The target is an antitoxin Xre-like helix-turn-helix domain-containing protein from Burkholderiaceae.

Target sequence, possibly a single domain: MLLVSPEQIAAVMALPRVPHSVAELDAQVRDGLPKSALREGVEHATRSAEERRALLARIVPEATFKRRRDKLSPDESEKTERLARIVATARYVWDDEGDAREFLNTMHPLLEGRTP

Starting minibinder sequence: MKIVFSDFSLEENRKAFRRVALQIQDELLNIPDPEEMAEAVLEKLKELNIDIDGDEDSIKWMKKFLEKFIKLIEMVSELN

A model of the two together, with the target as the first chain:
């Protein structure tokens, strides 16, 4: 169950066509999100270029991302939407962009346990 | 320092609660109950000389915030 609207999730990704329903957002994800959606999502979830690059690489290898012309794969798009949903939800819970970013970066130990 | 609390607006008290919850979030992850989570945050606030009044509206807000926090943690866990 979402704590935030499809519009709020889309805003994190700066989607050119704003979805007004979960179904519309899901359809855009299935069709492939623009590569800029991932760039925007990681920008909002991180506080440094190094963190941004690392988070992006977890979703798509950097070389593959650079070769993308326009759209992400369906799998990459699902991961991008999940990241955007987490960012939007963190902003809602903390009611402050700086605190939301700090929360997301503090969760690094939990994410790092997946990266031996 | 009760007098420090009387100088804070409701929004300032909410911000203080959220900031302390952020600072001790690792401890909160080990507490299964939102009410006990709230007590841990309030105890930490008292250590910092901030004693937020535990009236009914404040307790309701704290519980709702921590319920949202738990849902957010669940979402982050699913990312991995």

All structures and effects described here come from prediction rather than measurement, and real binding may differ.

Q: If L72Y/V76I were made in the starting binder, would binding to the target suffer?

A: Yes, predicted binding suffers badly, and the starting binder remains our working design. Its L72 rests against target T89, A90, V93 and F103, and its V76 against target F103 and M107. The mutant cannot be placed reliably on the target. Tyrosine may be too bulky for that mostly nonpolar patch, though the mutations are not tested separately.

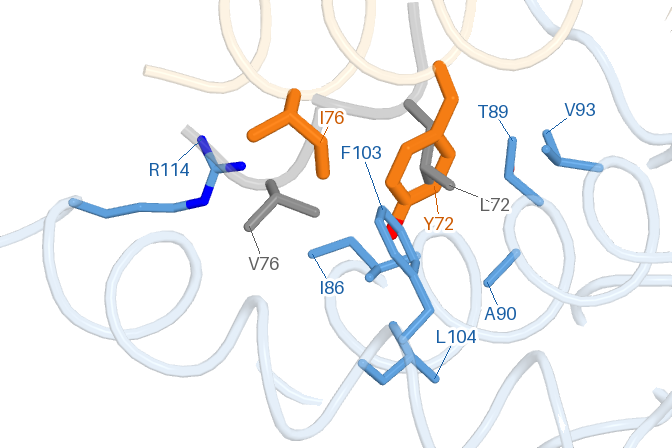
L72Y/V76I, with old side chains in gray, new ones in orange and target residues, including T89, A90, V93 and F103, in blue. Throughout, dashed lines are the polar contacts of just the one model drawn; some don't hold up in repeat predictions, and the text doesn't count them.

Q: In which direction does F65L/V76M/L79V push binding?

A: Downward, in the prediction. Binder L65 keeps target V93 but loses W94, and V79 gives up target I86 and only grazes G113. Binder M76 trades target M107 for I86 and L110 while keeping F103. Its longer reach apparently fails to make up for the smaller side chains at 65 and 79.

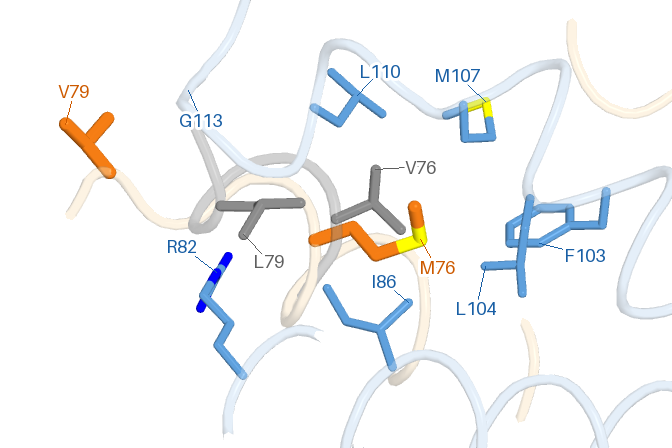
V76M/L79V beside target I86, F103, M107, L110 and G113.

Q: Does L22T/F65L strengthen how the binder holds onto the target?

A: No, binding is expected to get much weaker. L22, on the binder's first helix, lies against target W94, E102 and F103, while F65, on its third, covers target V93 and W94. No dependable arrangement emerges for the mutant, but shrinking both residues plausibly leaves the target's W94 ring poorly covered.

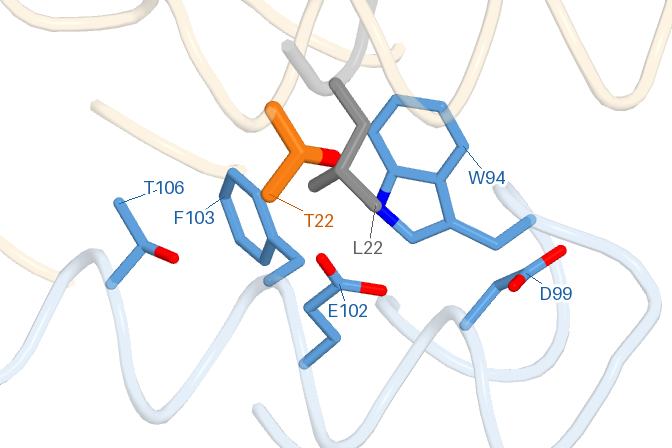
L22T among target W94, D99, E102, F103 and T106.

Q: If L29Y/N80I were made, would binding suffer?

A: Yes, modelled binding suffers. Binder L29 only brushes target L110, whereas Y29 settles against M107 and L110. At the binder's tip, however, I80 cannot make the side-chain hydrogen bond that N80 offers target R58. That loss may outweigh the added packing.

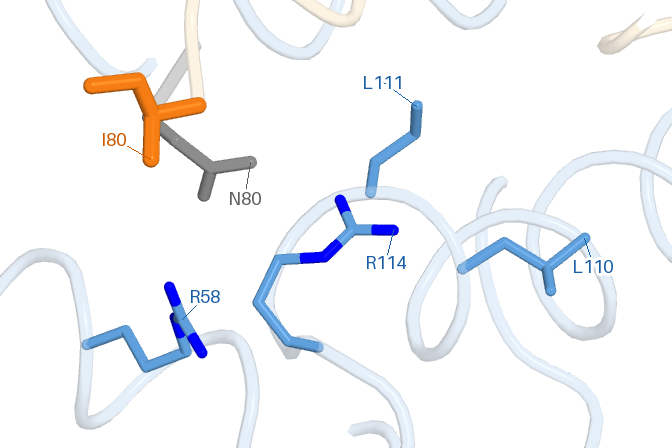
N80I near target R58, L110, L111 and R114.

Q: In which direction does R18K/L72I move binding?

A: Downward, as computed. Binder K18, like the arginine, lies along target W94 and hydrogen-bonds to its backbone. Binder I72 keeps target T89, A90 and F103 but loses V93, while binder L79 picks up target R82. These modest shifts do not clearly explain the decline.

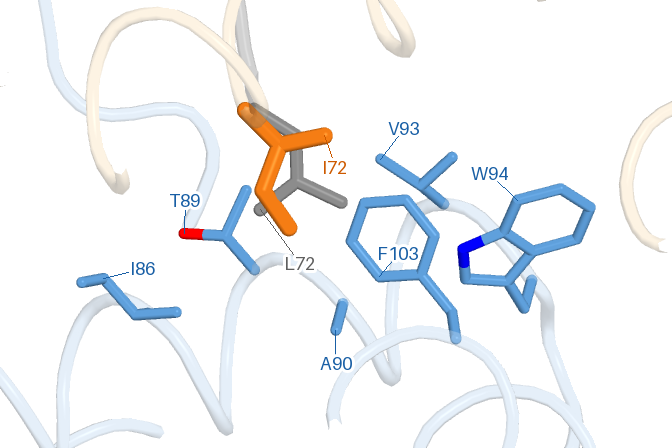
L72I facing target T89, A90, V93 and F103.

Q: Does F65W/L72V/L79F strengthen the binder's hold?

A: Yes, predicted binding strengthens greatly, and this becomes the working design. Where binder L79 meets only target I86, F79 nestles among I59, R82, L83, I86 and L111, and its backbone hydrogen-bonds to R82. Binder W65 and N80 add hydrogen bonds to the backbones of target V93 and L111, respectively, and V72 exchanges target V93 for W94. Filling a largely hydrophobic pocket with the F79 ring is an appealing explanation, but the credit belongs to the mutations as a group.

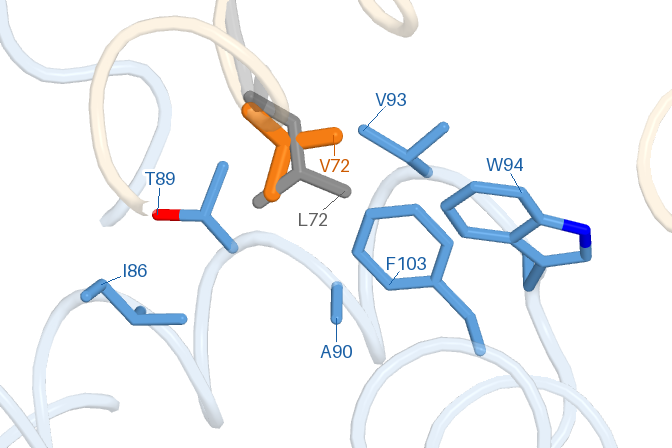
L72V with target T89, A90, V93, W94 and F103.

Q: If R18G/F69V/E78M were made in this working design, would binding suffer?

A: Yes, the prediction is a severe loss. Binder R18 lies along target W94 and hydrogen-bonds with it, whereas glycine, lacking a side chain, hardly reaches it. Binder V69 still meets target W94, and position 78 stays marginal to target R82. Elsewhere, binder L22 loses target E102, and V76 loses target M107 and L111. Removing the arginine may loosen an anchor that steadies both helices.

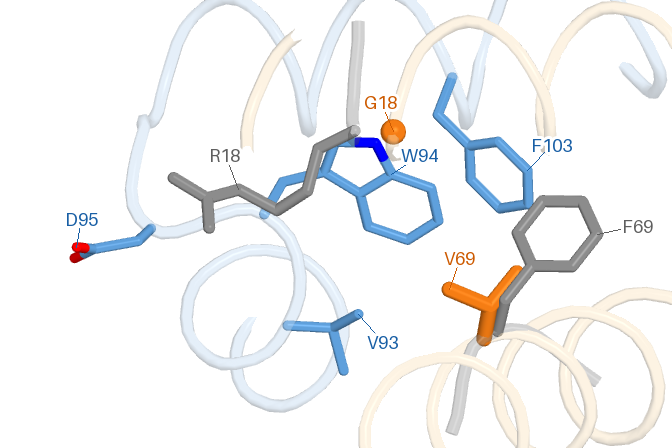
R18G/F69V around target V93, W94, D95 and F103.

Q: Which way does F69Q/F79M push binding?

A: Downward, according to the prediction. Binder Q69 gains a hydrogen bond to target W94 and contact with F103, and binder R18 gains a salt bridge to target D95. But M79 loses target I59, L111 and the hydrogen bond to R82, while binder V72 and I73 both leave target F103. The new polar contacts seem a poor exchange for hydrophobic burial.

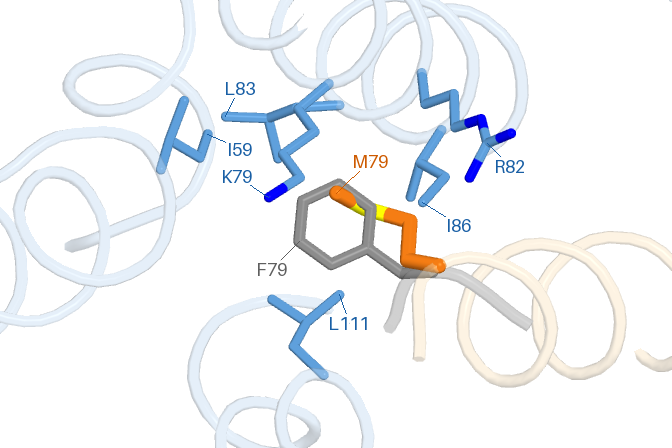
Binder F79M among target I59, R82, L83, I86 and L111.

Q: Does V76A/N80E tighten the binder's grip on the target?

A: No, the modelled grip weakens. Binder V76 sits against target I86, M107 and L111, which the shorter alanine scarcely reaches. Binder E80 loses the asparagine's hydrogen bonds to target R58 and the L111 backbone. We might expect glutamate to pair with target R58 or R82, yet it only skims them.

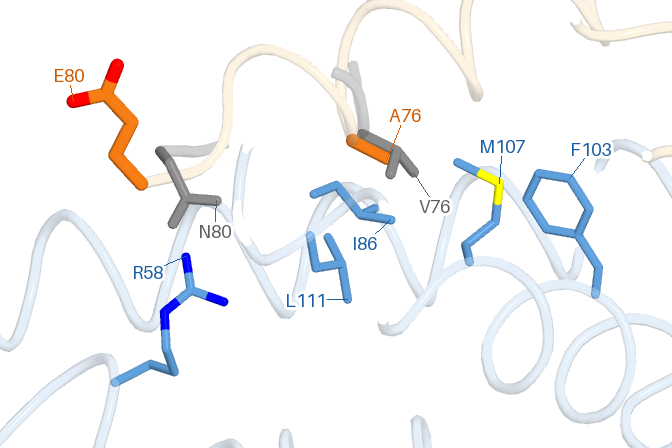
V76A/N80E beside target R58, I86, M107 and L111.

Q: If W65Y/F79D were made, would binding suffer?

A: Yes, binding is predicted to suffer greatly. The working design has W65 against target V93 and W94, and F79 in the pocket lined by target I59, L83, I86 and L111. The mutant's placement is too uncertain to read contacts from. Burying a charged aspartate among those nonpolar side chains would probably be costly, and the tyrosine may contribute too.

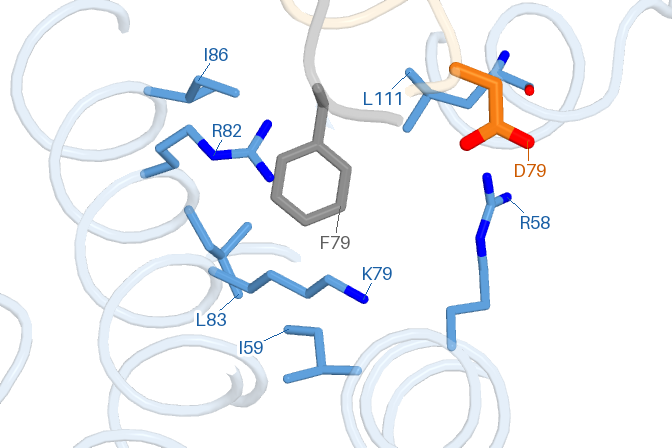
Binder F79D, laid onto the earlier design's pose, with target I59, R82, L83, I86 and L111.

Q: In which direction does M75K/E78V push binding?

A: Steeply downward, as modelled. Binder M75 lies across target R85, I86 and T89. Lysine is similarly long and flexible, but it brings a positive charge close to target R85, so repulsion is a likely cause. Binder position 78 remains peripheral, while K68 loses target L3 and N80 loses its hydrogen bond to target R58.

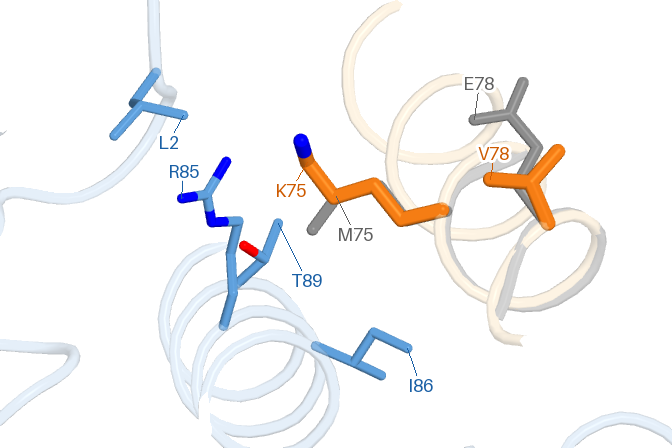
M75K/E78V near target R85, I86 and T89.

Q: Does F69S/E78D strengthen the binder's hold?

A: No, computed binding gets weaker. Binder F69 leans on target W94, while the small serine only grazes target V93. The backbone of binder D78 gains a hydrogen bond to target R82, and binder L29 and I73 reach target H108, but V76 comes away from target I86, M107 and L111. Without the ring at 69, the third helix may sit less snugly.

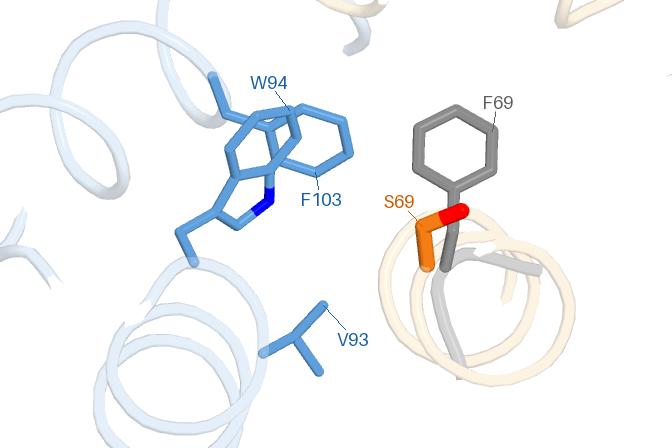
F69S opposite target V93, W94 and F103.

Q: If K68V/F79M were made, would binding suffer?

A: Yes, heavily, in the prediction, which finds no trustworthy way to seat this binder. Binder K68 stretches along target L3, Y92 and V93 and hydrogen-bonds to Y92. Valine has neither that reach nor a polar tip. Methionine at binder 79 has already appeared with reduced pocket contact, so both ends of the helix's binding face may be weakened at once.

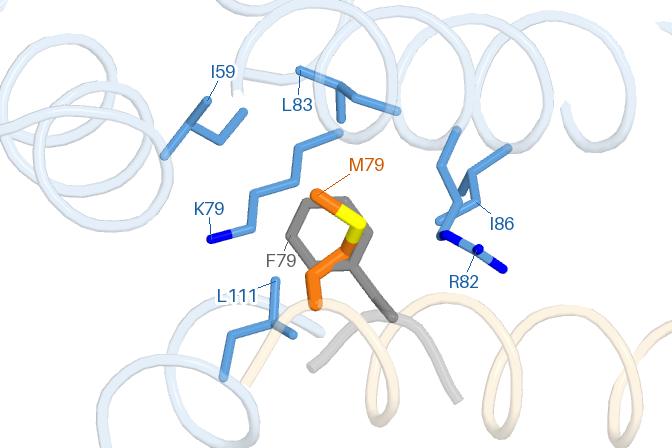
Binder F79M beside target I59, R82, L83, I86 and L111.

Q: Which way does L22F/K68H/M75F move binding?

A: Far downward, by prediction. Rings replace the binder's L22 beside target W94 and F103, its K68 beside target Y92, and its M75 beside target R85, I86 and T89. Stiffer, bulkier groups may not fit these already occupied sites, but the resulting complex is too uncertain to identify a culprit.

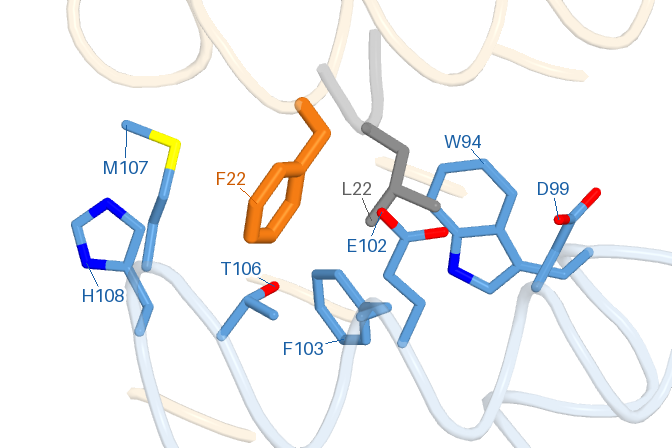
L22F among target W94, D99, E102 and F103.

Q: Does Q25S/V76I strengthen how the binder holds onto the target?

A: Yes, binding is expected to strengthen, and we carry this forward as the working design. Binder I76 keeps target I86, M107 and L111 and adds F103 and L110. Binder S25 retains target F103 but releases T106, and R19 gains a salt bridge to target E102. Isoleucine's extra carbon plausibly fills the hydrophobic hollow better, although Q25S may also help. The earlier setback with L72Y/V76I now looks more like an effect of the tyrosine or of the different surrounding residues.

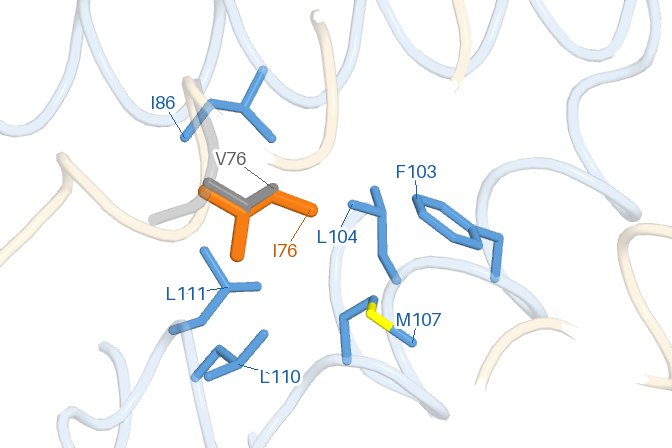
V76I amid target I86, F103, M107, L110 and L111.

Q: If N13D/I73V/I76V were made in this working design, would binding suffer?

A: Yes, predicted binding suffers. Binder position 13 has no lasting target contact either way, and V73 still meets target F103. Returning binder 76 to valine loses target I86 and F103, and binder S25 and F69 also slip off F103. This supports the case for isoleucine at 76 without isolating it.

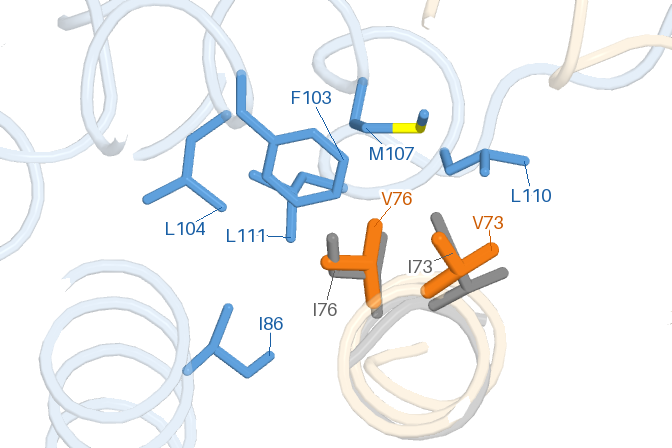
I73V/I76V with target I86, F103, M107, L110 and L111.

Q: In which direction does R18L/L22N push binding?

A: Sharply downward, as computed. Binder L18 still touches target W94 but loses the hydrogen bond to its backbone. Binder L22 fits against target W94, D99, E102 and F103, whereas polar N22 only brushes the last two. Binder R19 also loses its salt bridges to target D99 and E102. The first helix seems to lose polar and hydrophobic anchoring together.

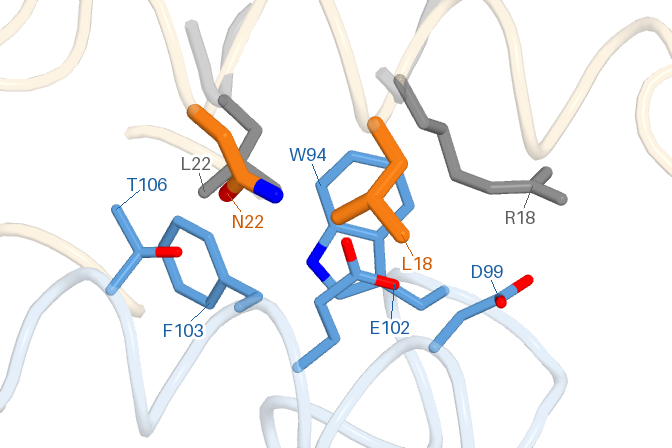
R18L/L22N, with the old binder laid onto the new pose, near target W94, D99, E102 and F103.

Q: Does W65F/S77K strengthen the binder's hold?

A: Yes, modelled binding strengthens, and both mutations join the working design. Binder S77 has no stable target contact, but K77 reaches target L110, probably through its long hydrocarbon stem, and binder L29 now meets L110 too. Binder F65 keeps target V93 while losing the hydrogen bond to it and the contact with W94, and K68 loses its hydrogen bond to target Y92. Covering target L110 may outweigh these losses, though the contacts alone do not settle it.

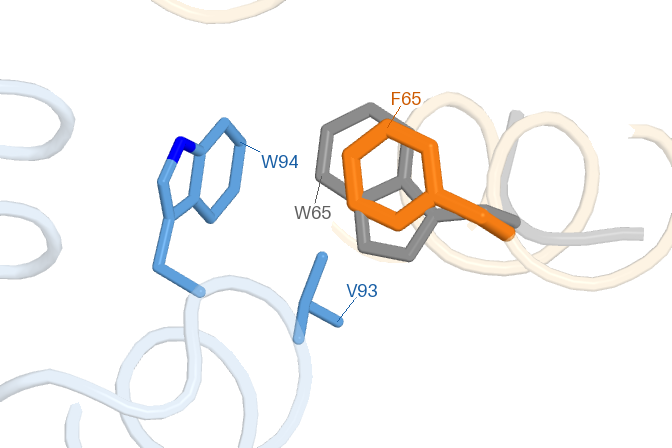
W65F beside target V93 and W94.

This last design is the best overall. It carries Q25S/L72V/V76I/S77K/L79F relative to the start, with position 65 back at phenylalanine. It is predicted to bind far better than the starting binder, and its interface is modelled with confidence.

Final sequence: MKIVFSDFSLEENRKAFRRVALQISDELLNIPDPEEMAEAVLEKLKELNIDIDGDEDSIKWMKKFLEKFIKVIEMIKEFN

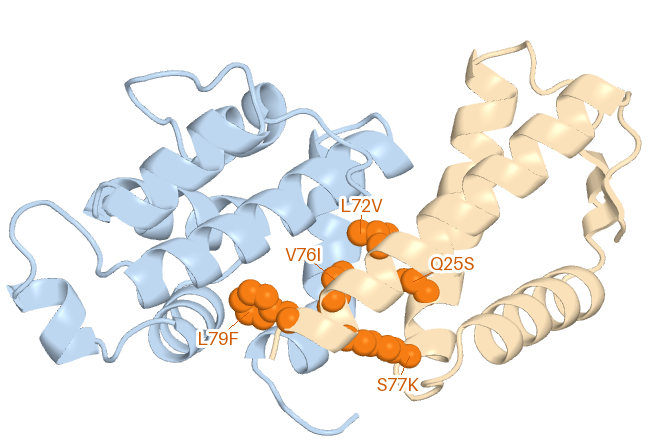
The whole final complex, with the target in pale blue, the binder in pale orange and side chains that differ from the start as orange spheres.

So what does this target want from a binder? The predictions favor two helices covering a hydrophobic surface that runs from target V93 and W94, across F103, to I86 and L111. Because the mutations come in groups, the preference at each position is an inference.

On the binder's third helix, they favor phenylalanine at 79 for the pocket around target I59 and L83, isoleucine at 76, compact valine at 72 and uncharged methionine at 75. Aromatic rings at binder 65 and 69 cover target V93 and W94, I73 meets target F103 and M107, and long lysines at 68 and 77 reach target Y92 and L110. At the binder's tip, N80 supplies hydrogen bonds to target R58 and nearby backbone.

On the binder's first helix, they favor R18 for the backbone of target W94, R19 for the acidic target pair D99 and E102, and leucine at 22 against target W94 and F103. A small serine is enough at binder 25.

The predictions argue against a charge at binder 79, a positive charge at 75, large rings at 22 or 72, and polar side chains at 22. They also disfavor shortening binder 18, 68, 69 or 76, and giving up hydrophobic packing for an extra hydrogen bond.